# Fitting an antibody to CdiI

How can one antibody cover an exposed phenylalanine, a cysteine-rich loop and a mixture of positive and negative side chains? This site on CdiI, from Gammaproteobacteria, calls for burying nonpolar surface while compensating polar groups for the water they lose. Every structure and binding effect described here comes from computation, not measurement.

Target sequence: MRYPCPCCGYLTFDEEPCGTYEICPVCYWEDDIAQNKDPDYDGGANGISLNNAKENFFKYGAIKREFLKNVRKPLDDESL

Starting antibody Fv: VH: QVQLQESGPGLVKPSQTLSLTCSFSGFSSSFTAIVFGWIRQPSGKGLEWLAYILDTGSTYYNPSLKSRLTISKDTSKNQVSLKITSVTAADTAVYFCARLGPYYIKYWGQGTLVTVSS VL: DIQMTQSTSSLSASVGDRVTITCRASQRIDYGLAWYQQKPGKAVKLLIYYEDDLASGVPSRFSGSGSGTDYTLTISSLQQEDFATYFCQQSGSVSWTFGQGTKLEIK

This is the structural model for those sequences.
């Protein structure tokens, strides 16, 4: 069973994202529980808050522009 | 499964405010990155995006219409709404709500026709 | 804004024909070109996303191709149910723009 990424919402996580430090292949969000629980916290694993990462993903497809080369398009079965 | 259904007045007089509502289902509240938007199509013409709203609450509007548009979301009611003020005959169109991603529109509503009659 | 141009507004073809519909962007598109089918009285349907990926449930006779500024939708063997208007859409930022549509009429 796949779980939605807290940032992009695509089903890219193999485990429920509760601080696993798994990285989403679609948006590059690293699962940091402090940032999941406080979506405005800009410390943690990502160096950008969850809310800002969501805005960036909608605008250009990754949590930060520097990661555009590291991400891929979501698969059809990841958008359920 | 994702379902989107528009509801609108059908007929609106010029200078009034057009109010549209989209009811959505098939989304979990845990899908925090879901983006909704509105698109319209005047009769015999092309499609025009109107507005988007992110789960963060951020709103984006078509600049040509920005002063007249308001998009809002009520997650407790599973609804997205659009208001267009000071309508004219140019606002006569089929209005679609949609579920958006950053690259394509995955799901469209059936559309609701709104006629602005003098 | 990136403008999308479909140079052909109407196209006539026979069942079994190979049909190509074109779309040109005013500048390079890197992230998203989609194709949609609109039939009278029916909801708009996604056919192709990411330039060439076929949406779920869409017949394999539909395909997309292109890069940069020039994109095509191809129907390899036209069927009667393919009578519709087809339009392209780009999404670069939050500024989404659509082609004006190509109406496909079956002789």
């Amino acid at each position: 069973m796949r779980y939605p990424c807290p940032c992009c919402g695509y089903l890219t996580f193999d485990e429920e994202p509760c601080g696993t430090y798994e990285i989403c292949p679609v948006c590059y969000w690293e699962d940091d529980i402090a940032q999941n629980k406080d979506p405005d916290y800009d410390g943690g694993a990502n160096g950008i808050s969850l809310n800002n990462a969501k805005e960036n993903f909608f605008k250009y497809g990754a949590i930060k522009r520097e990661f555009l080369k590291n991400v891929r398009k979501p698969l059809d079965d990841e958008s359920l | 499964q994702v379902q989107l259904q528009e509801s609108g007045p059908g007929l609106v007089k010029p200078s009034q405010t057009l109010s549209l509502t989209c009811s959505f289902s098939g989304f979990s509240s845990s899908f925090t990155a879901i983006v909704f938007g509105w698109i319209r199509q005047p009769s015999g013409k092309g499609l025009e995006w109107l507005a988007y709203i992110l789960d963060t609450g951020s709103t984006y509007y078509n600049p040509s219409l920005k002063s007249r548009l308001t998009i809002s979301k009520d997650t407790s009611k599973n609804q997205v709404s659009l208001k267009i003020t000071s309508v004219t005959a140019a606002d006569t169109a089929v209005y679609f709500c949609a579920r958006l991603g950053p690259y394509y529109i995955k799901y469209w509503g059936q559309g609701t026709l709104v006629t602005v009659s003098s | 804004d990136i403008q999308m141009t479909q140079s052909t507004s109407s196209l006539s073809a026979s069942v079994g024909d190979r049909v190509t519909i074109t779309c040109r962007a005013s500048q390079r598109i890197d992230y998203g070109l989609a194709w949609y089918q609109q039939k009278p009285g029916k909801a708009v349907k996604l056919l192709i996303y990411y330039e060439d990926d076929l949406a779920s449930g869409v017949p394999s006779r539909f395909s997309g191709s292109g890069s940069g500024t020039d994109y095509t939708l191809t129907i390899s063997s036209l069927q009667q149910e393919d009578f519709a208007t087809y339009f392209c859409q780009q999404s670069g930022s939050v500024s989404w723009t659509f082609g004006q549509g190509t109406k496909l009429e079956i002789k």

Numbering runs sequentially along each chain. Antibody residues are marked heavy-chain or light-chain, and all others belong to CdiI. Each mutant is built on the running best and compared with it.

## The light-chain side and the first heavy-chain loop

Light-chain D53, in CDR-L2, forms a salt bridge with K73. What is the net effect of light-chain D53R on binding?

Prediction: A large gain, and this mutant becomes the running best. The arginine only grazes L75, but the light-chain Y31 backbone now hydrogen-bonds to K73, and light-chain W96 meets F58. A positive charge may suit the target's acidic tail better than a negative one.

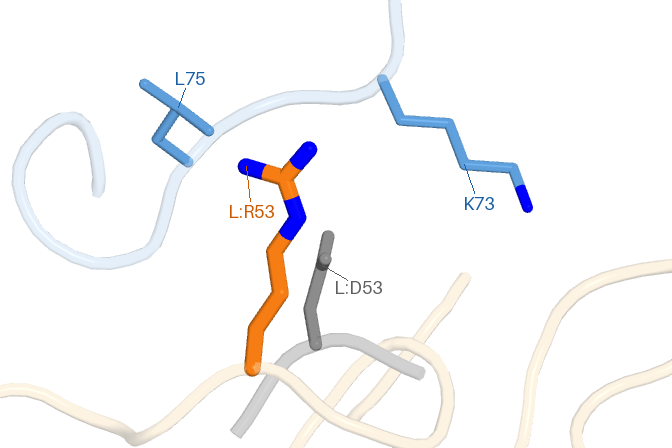
Light-chain D53R near K73 and L75, with the old side chain gray, the new one orange and target residues blue. These views use one predicted model apiece and draw its polar contacts as dashes; the description keeps to bonds found in a majority of the models.

Heavy-chain T32, in CDR-H1, lightly touches P6, G9 and K54. Does heavy-chain T32A improve or worsen binding?

Prediction: It worsens it greatly. No reliable binding arrangement emerges, and the threonine's faint contacts do not explain so large a loss.

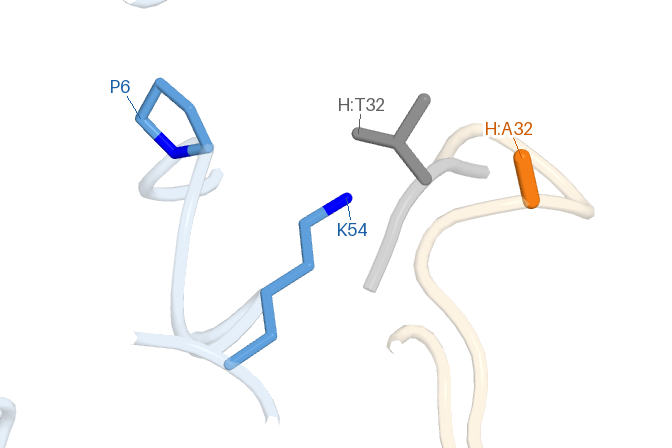
Heavy-chain T32A, laid onto the earlier design's pose, near P6 and K54.

Light-chain Y49, a framework residue, rests against D76 and hydrogen-bonds to its backbone. If the antibody carried light-chain Y49A, would binding get stronger?

Prediction: No, it would weaken sharply. Alanine makes no lasting contact, and heavy-chain K106 also loses its bonds to D76. The tyrosine probably helps hold this stretch of the target in place.

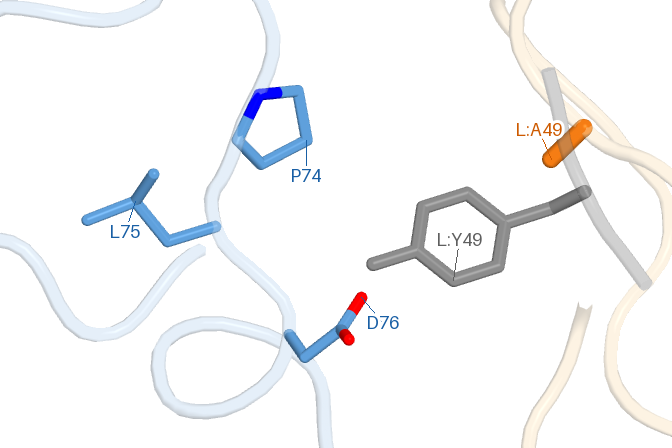
Light-chain Y49A beside P74, L75 and D76.

## CDR-H3 and the second loop of each chain

Heavy-chain Y103, in CDR-H3, lies against K73 and P74. What is the net effect of heavy-chain Y103N?

Prediction: A large loss in binding. Asparagine merely brushes F58 and K59, and heavy-chain K106 lets go of D76. A small amide apparently cannot replace the broad ring.

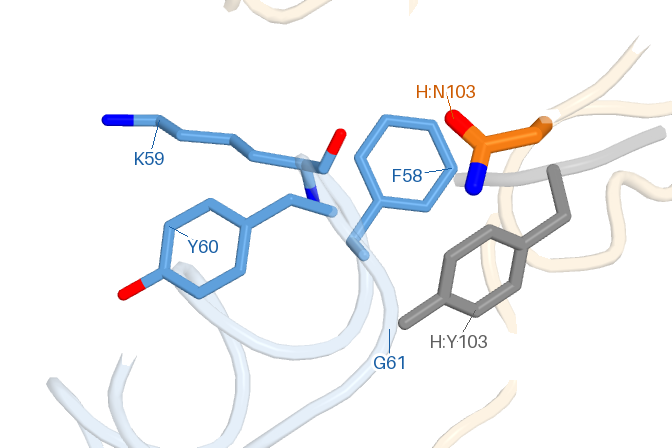
Heavy-chain Y103N near F58, K59, Y60 and G61, with the old binder laid onto the new pose.

Light-chain R53 just reaches L75. Does light-chain R53W help or harm binding?

Prediction: It harms it greatly, although tryptophan packs more fully against L75. Since arginine outperforms both aspartate and tryptophan, positive charge may matter more here than contact area.

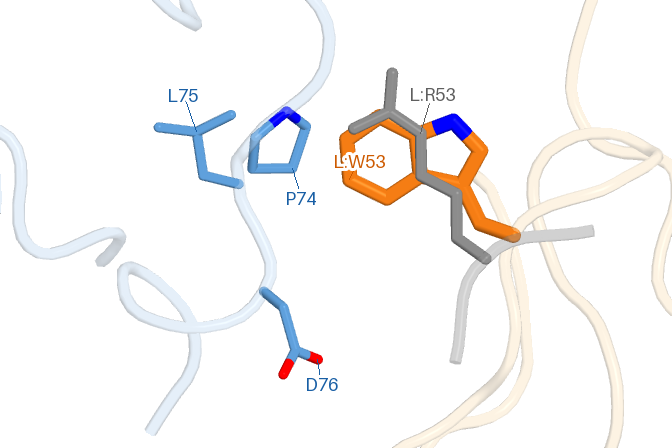
Light-chain R53W beside P74, L75 and D76.

Heavy-chain T56, in CDR-H2, sits against N51 and K54 and hydrogen-bonds to E55. Would heavy-chain T56E strengthen binding?

Prediction: No, it would weaken it instead. Glutamate still contacts N51 but puts a negative charge near E55, which loses its hydrogen bonds to both this position and heavy-chain S58. Repulsion is the likely cause.

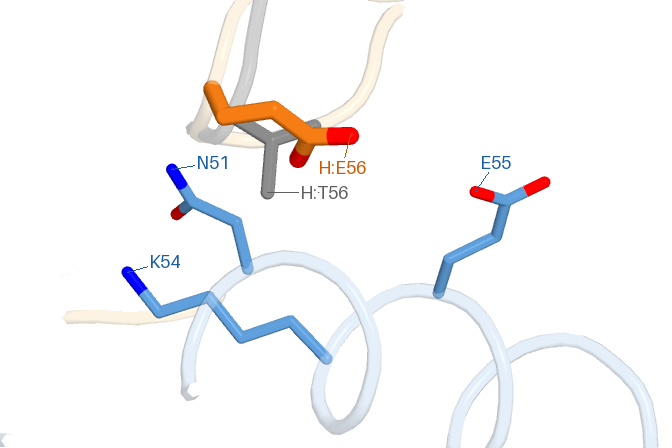
Heavy-chain T56E with N51, K54 and E55.

Heavy-chain L100, in CDR-H3, grazes F58. What does heavy-chain L100R do to binding overall?

Prediction: It brings a large loss. The antibody can no longer be placed on the target with confidence. Possibly a long, charged side chain fits poorly so near the phenylalanine.

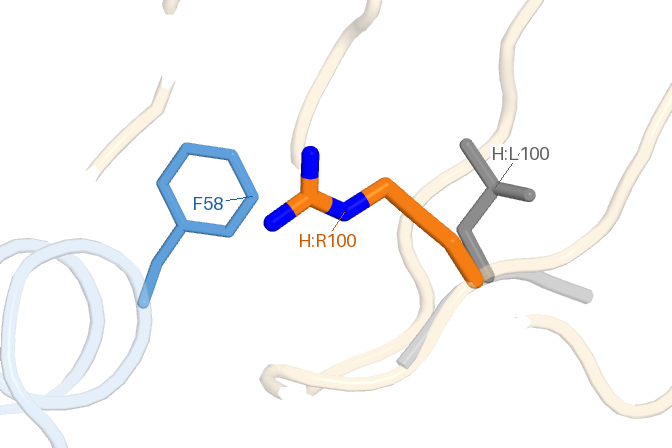
Heavy-chain L100R near F58.

Neighboring heavy-chain G101 also makes only slight contact with F58. Does heavy-chain G101V improve or worsen binding?

Prediction: It worsens it. Valine skims Y10 and F58, while heavy-chain Y103 comes away from K73 and P74. The loop may need glycine's flexibility or small size to position that tyrosine.

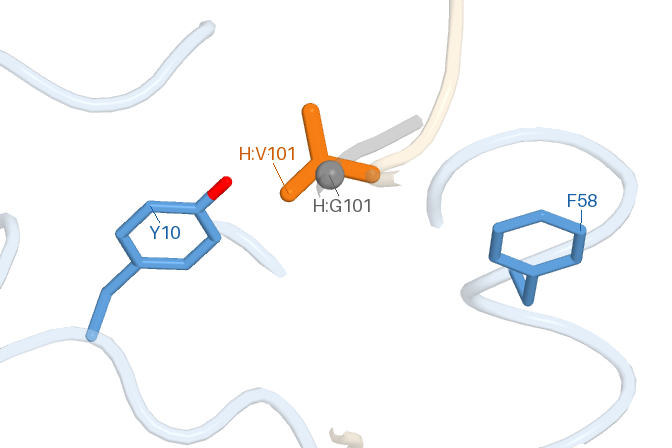
Heavy-chain G101V near Y10 and F58.

Heavy-chain R99, at the base of CDR-H3, brushes S79 and L80. With heavy-chain R99F, would binding get stronger?

Prediction: No, it would weaken. Phenylalanine finds no stable contact, the antibody shifts, and heavy-chain P102 and heavy-chain Y103 leave F58 and K73, respectively. The arginine may act mainly by supporting the loop.

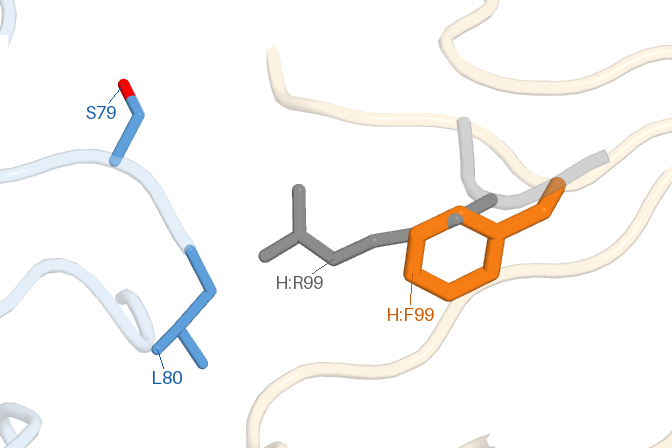
Heavy-chain R99F near S79 and L80.

In the running best, heavy-chain Y103 still rests on K73 and P74. What is the net effect of heavy-chain Y103F, which removes only its hydroxyl?

Prediction: A net loss in binding. The ring moves to the target's Y60 and G61, and heavy-chain K106 loses its bonds to D76. Together with the asparagine mutant, this suggests that ring and hydroxyl both matter.

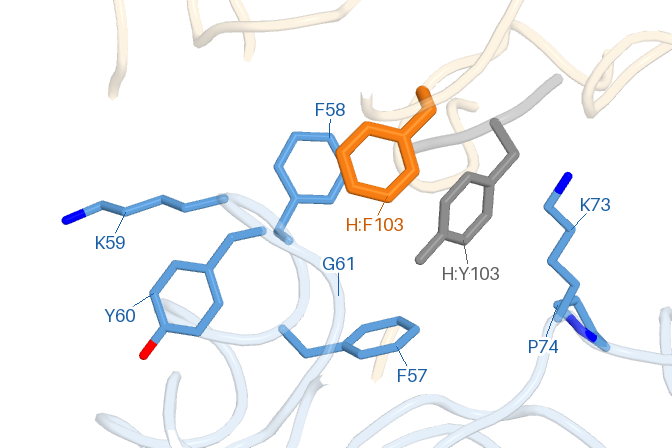
Heavy-chain Y103F with target residues F57 through G61, K73 and P74.

## CDR-H1, CDR-H3 and the light-chain loops

Heavy-chain A33, in CDR-H1, presses against C8. Does heavy-chain A33G improve or worsen binding?

Prediction: It improves it, and the change joins light-chain D53R in the running best. Glycine lightly touches C7, C8 and G9, while heavy-chain T32 settles against P6, though heavy-chain Y107 leaves L80. Removing the methyl group may let the two loops fit together more comfortably.

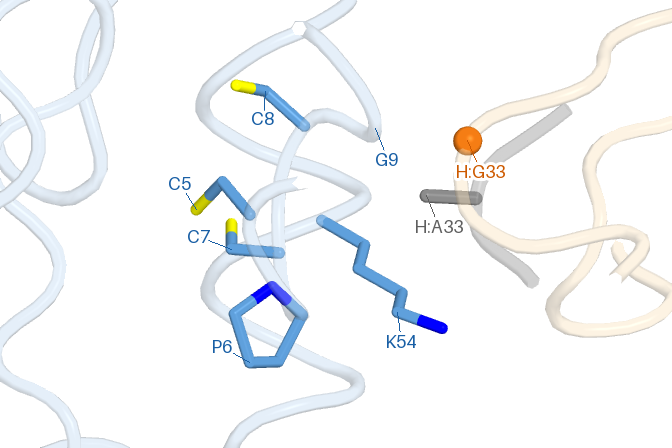
Heavy-chain A33G beside C5 through G9 and K54.

Light-chain S95, in CDR-L3, has no consistent contact with the target. Would light-chain S95A make binding stronger?

Prediction: No, it would make it weaker. Alanine makes no steady contact either, and heavy-chain R99 gains a hydrogen bond to S79. The contacts do not explain this result.

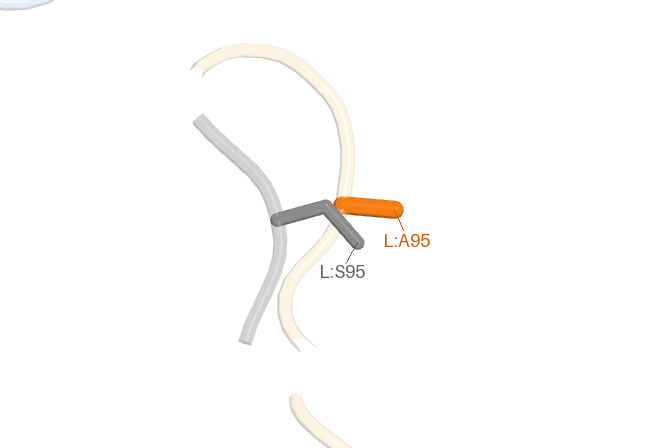
Light-chain S95A, with no target residue close enough to be drawn.

Heavy-chain Y103 also contacts K73 and P74 in the updated running best. What is the net effect of heavy-chain Y103F in this background?

Prediction: A large loss in binding. The ring again moves to the target's Y60 and G61. Heavy-chain P102 leaves F58, and light-chain Y31 loses its bond to K73. The repeat supports the idea that the hydroxyl helps orient the ring.

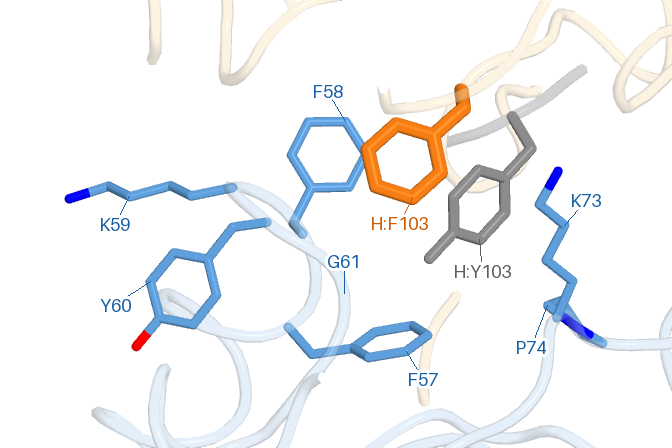
Heavy-chain Y103F among target residues F57 through G61, K73 and P74.

Light-chain Y31, in CDR-L1, hydrogen-bonds to K73 through its backbone. Does light-chain Y31D improve or worsen binding?

Prediction: Neither; it looks neutral and is not carried forward. The backbone bond survives, which probably explains the tolerance, although light-chain S93 loses its hydrogen bond to the K59 backbone.

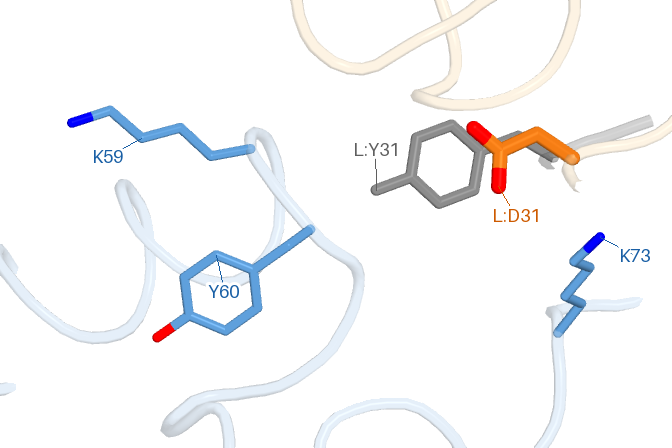
Light-chain Y31D near target residues K59, Y60 and K73.

Heavy-chain G33 skims C7, C8 and G9. If the antibody carried heavy-chain G33S, would binding get stronger?

Prediction: No, it would weaken instead. Serine hydrogen-bonds to the C7 backbone and contacts C8, but heavy-chain T32 loses its packing against P6, as does heavy-chain D55 against K54. With alanine also behind glycine, even a small side chain seems to disturb the fit.

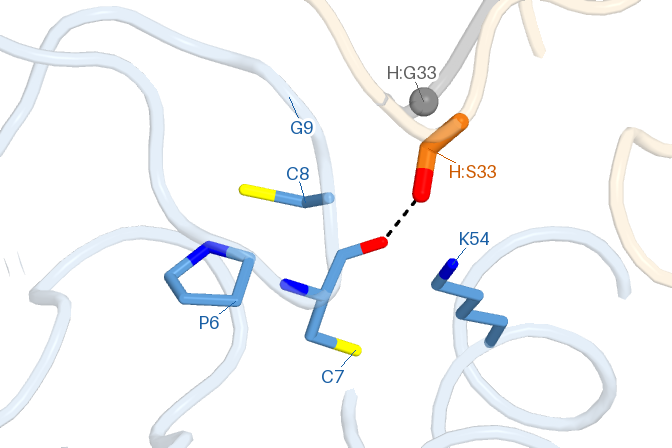
Heavy-chain G33S beside P6 through G9 and K54.

Light-chain A55, in CDR-L2, only just touches D76. What is the net effect of light-chain A55K?

Prediction: A net loss in binding. Lysine lies against D76 and forms a salt bridge with it, but light-chain S56 loses its hydrogen bond to D76, and light-chain S93 its bond to K59. The new ion pair may not repay those losses.

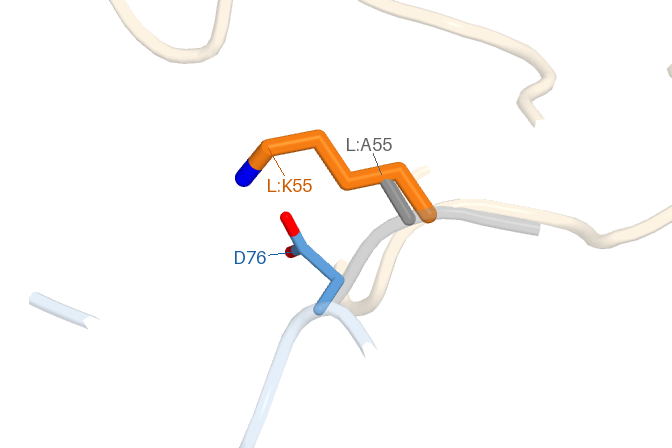
Light-chain A55K beside D76.

## The whole interface

The best design overall carries light-chain D53R and heavy-chain A33G. It is predicted to bind far better than the starting antibody, and its interface is modelled with confidence.

Final sequence: VH: QVQLQESGPGLVKPSQTLSLTCSFSGFSSSFTGIVFGWIRQPSGKGLEWLAYILDTGSTYYNPSLKSRLTISKDTSKNQVSLKITSVTAADTAVYFCARLGPYYIKYWGQGTLVTVSS VL: DIQMTQSTSSLSASVGDRVTITCRASQRIDYGLAWYQQKPGKAVKLLIYYEDRLASGVPSRFSGSGSGTDYTLTISSLQQEDFATYFCQQSGSVSWTFGQGTKLEIK

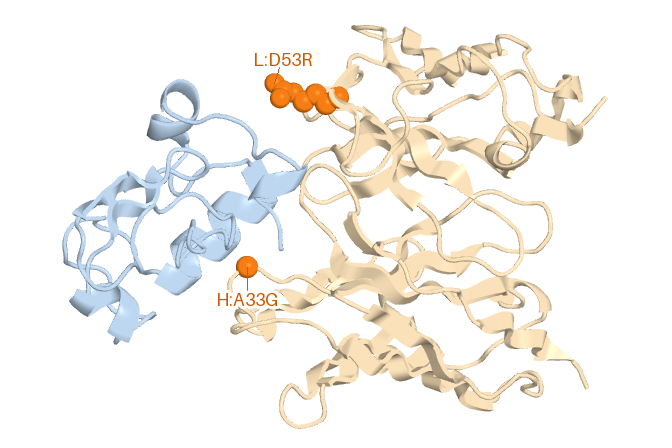
The final complex, with CdiI pale blue, the antibody pale orange and side chains that differ from the start as orange spheres.

What does this target want from a binder? The predictions favor a nonpolar and aromatic cover for F58, supplied by heavy-chain V35, Y52, L54 and P102 and light-chain V94 and W96. Beside it, the neutral hydroxyls of heavy-chain T56, S58 and Y60 bond to E55, while heavy-chain D55 pairs with K54. Along the target's tail, from K73 to D76, heavy-chain Y103 and light-chain Y49 and Y50 provide tyrosine rings, and heavy-chain K106 provides a counter-charge for D76. Most of these roles rest on modelled contacts alone, with direct support from mutants for heavy-chain T56 and Y103 and light-chain Y49.

The predictions also favor arginine at light-chain 53, glycine at heavy-chain 33 and 101, and keeping heavy-chain T32, R99 and L100 and light-chain S95, even though some of these hardly meet the target. They argue against an acid near E55, trimming heavy-chain Y103 or light-chain Y49, and adding a hydrogen bond or salt bridge at the expense of the contacts around it.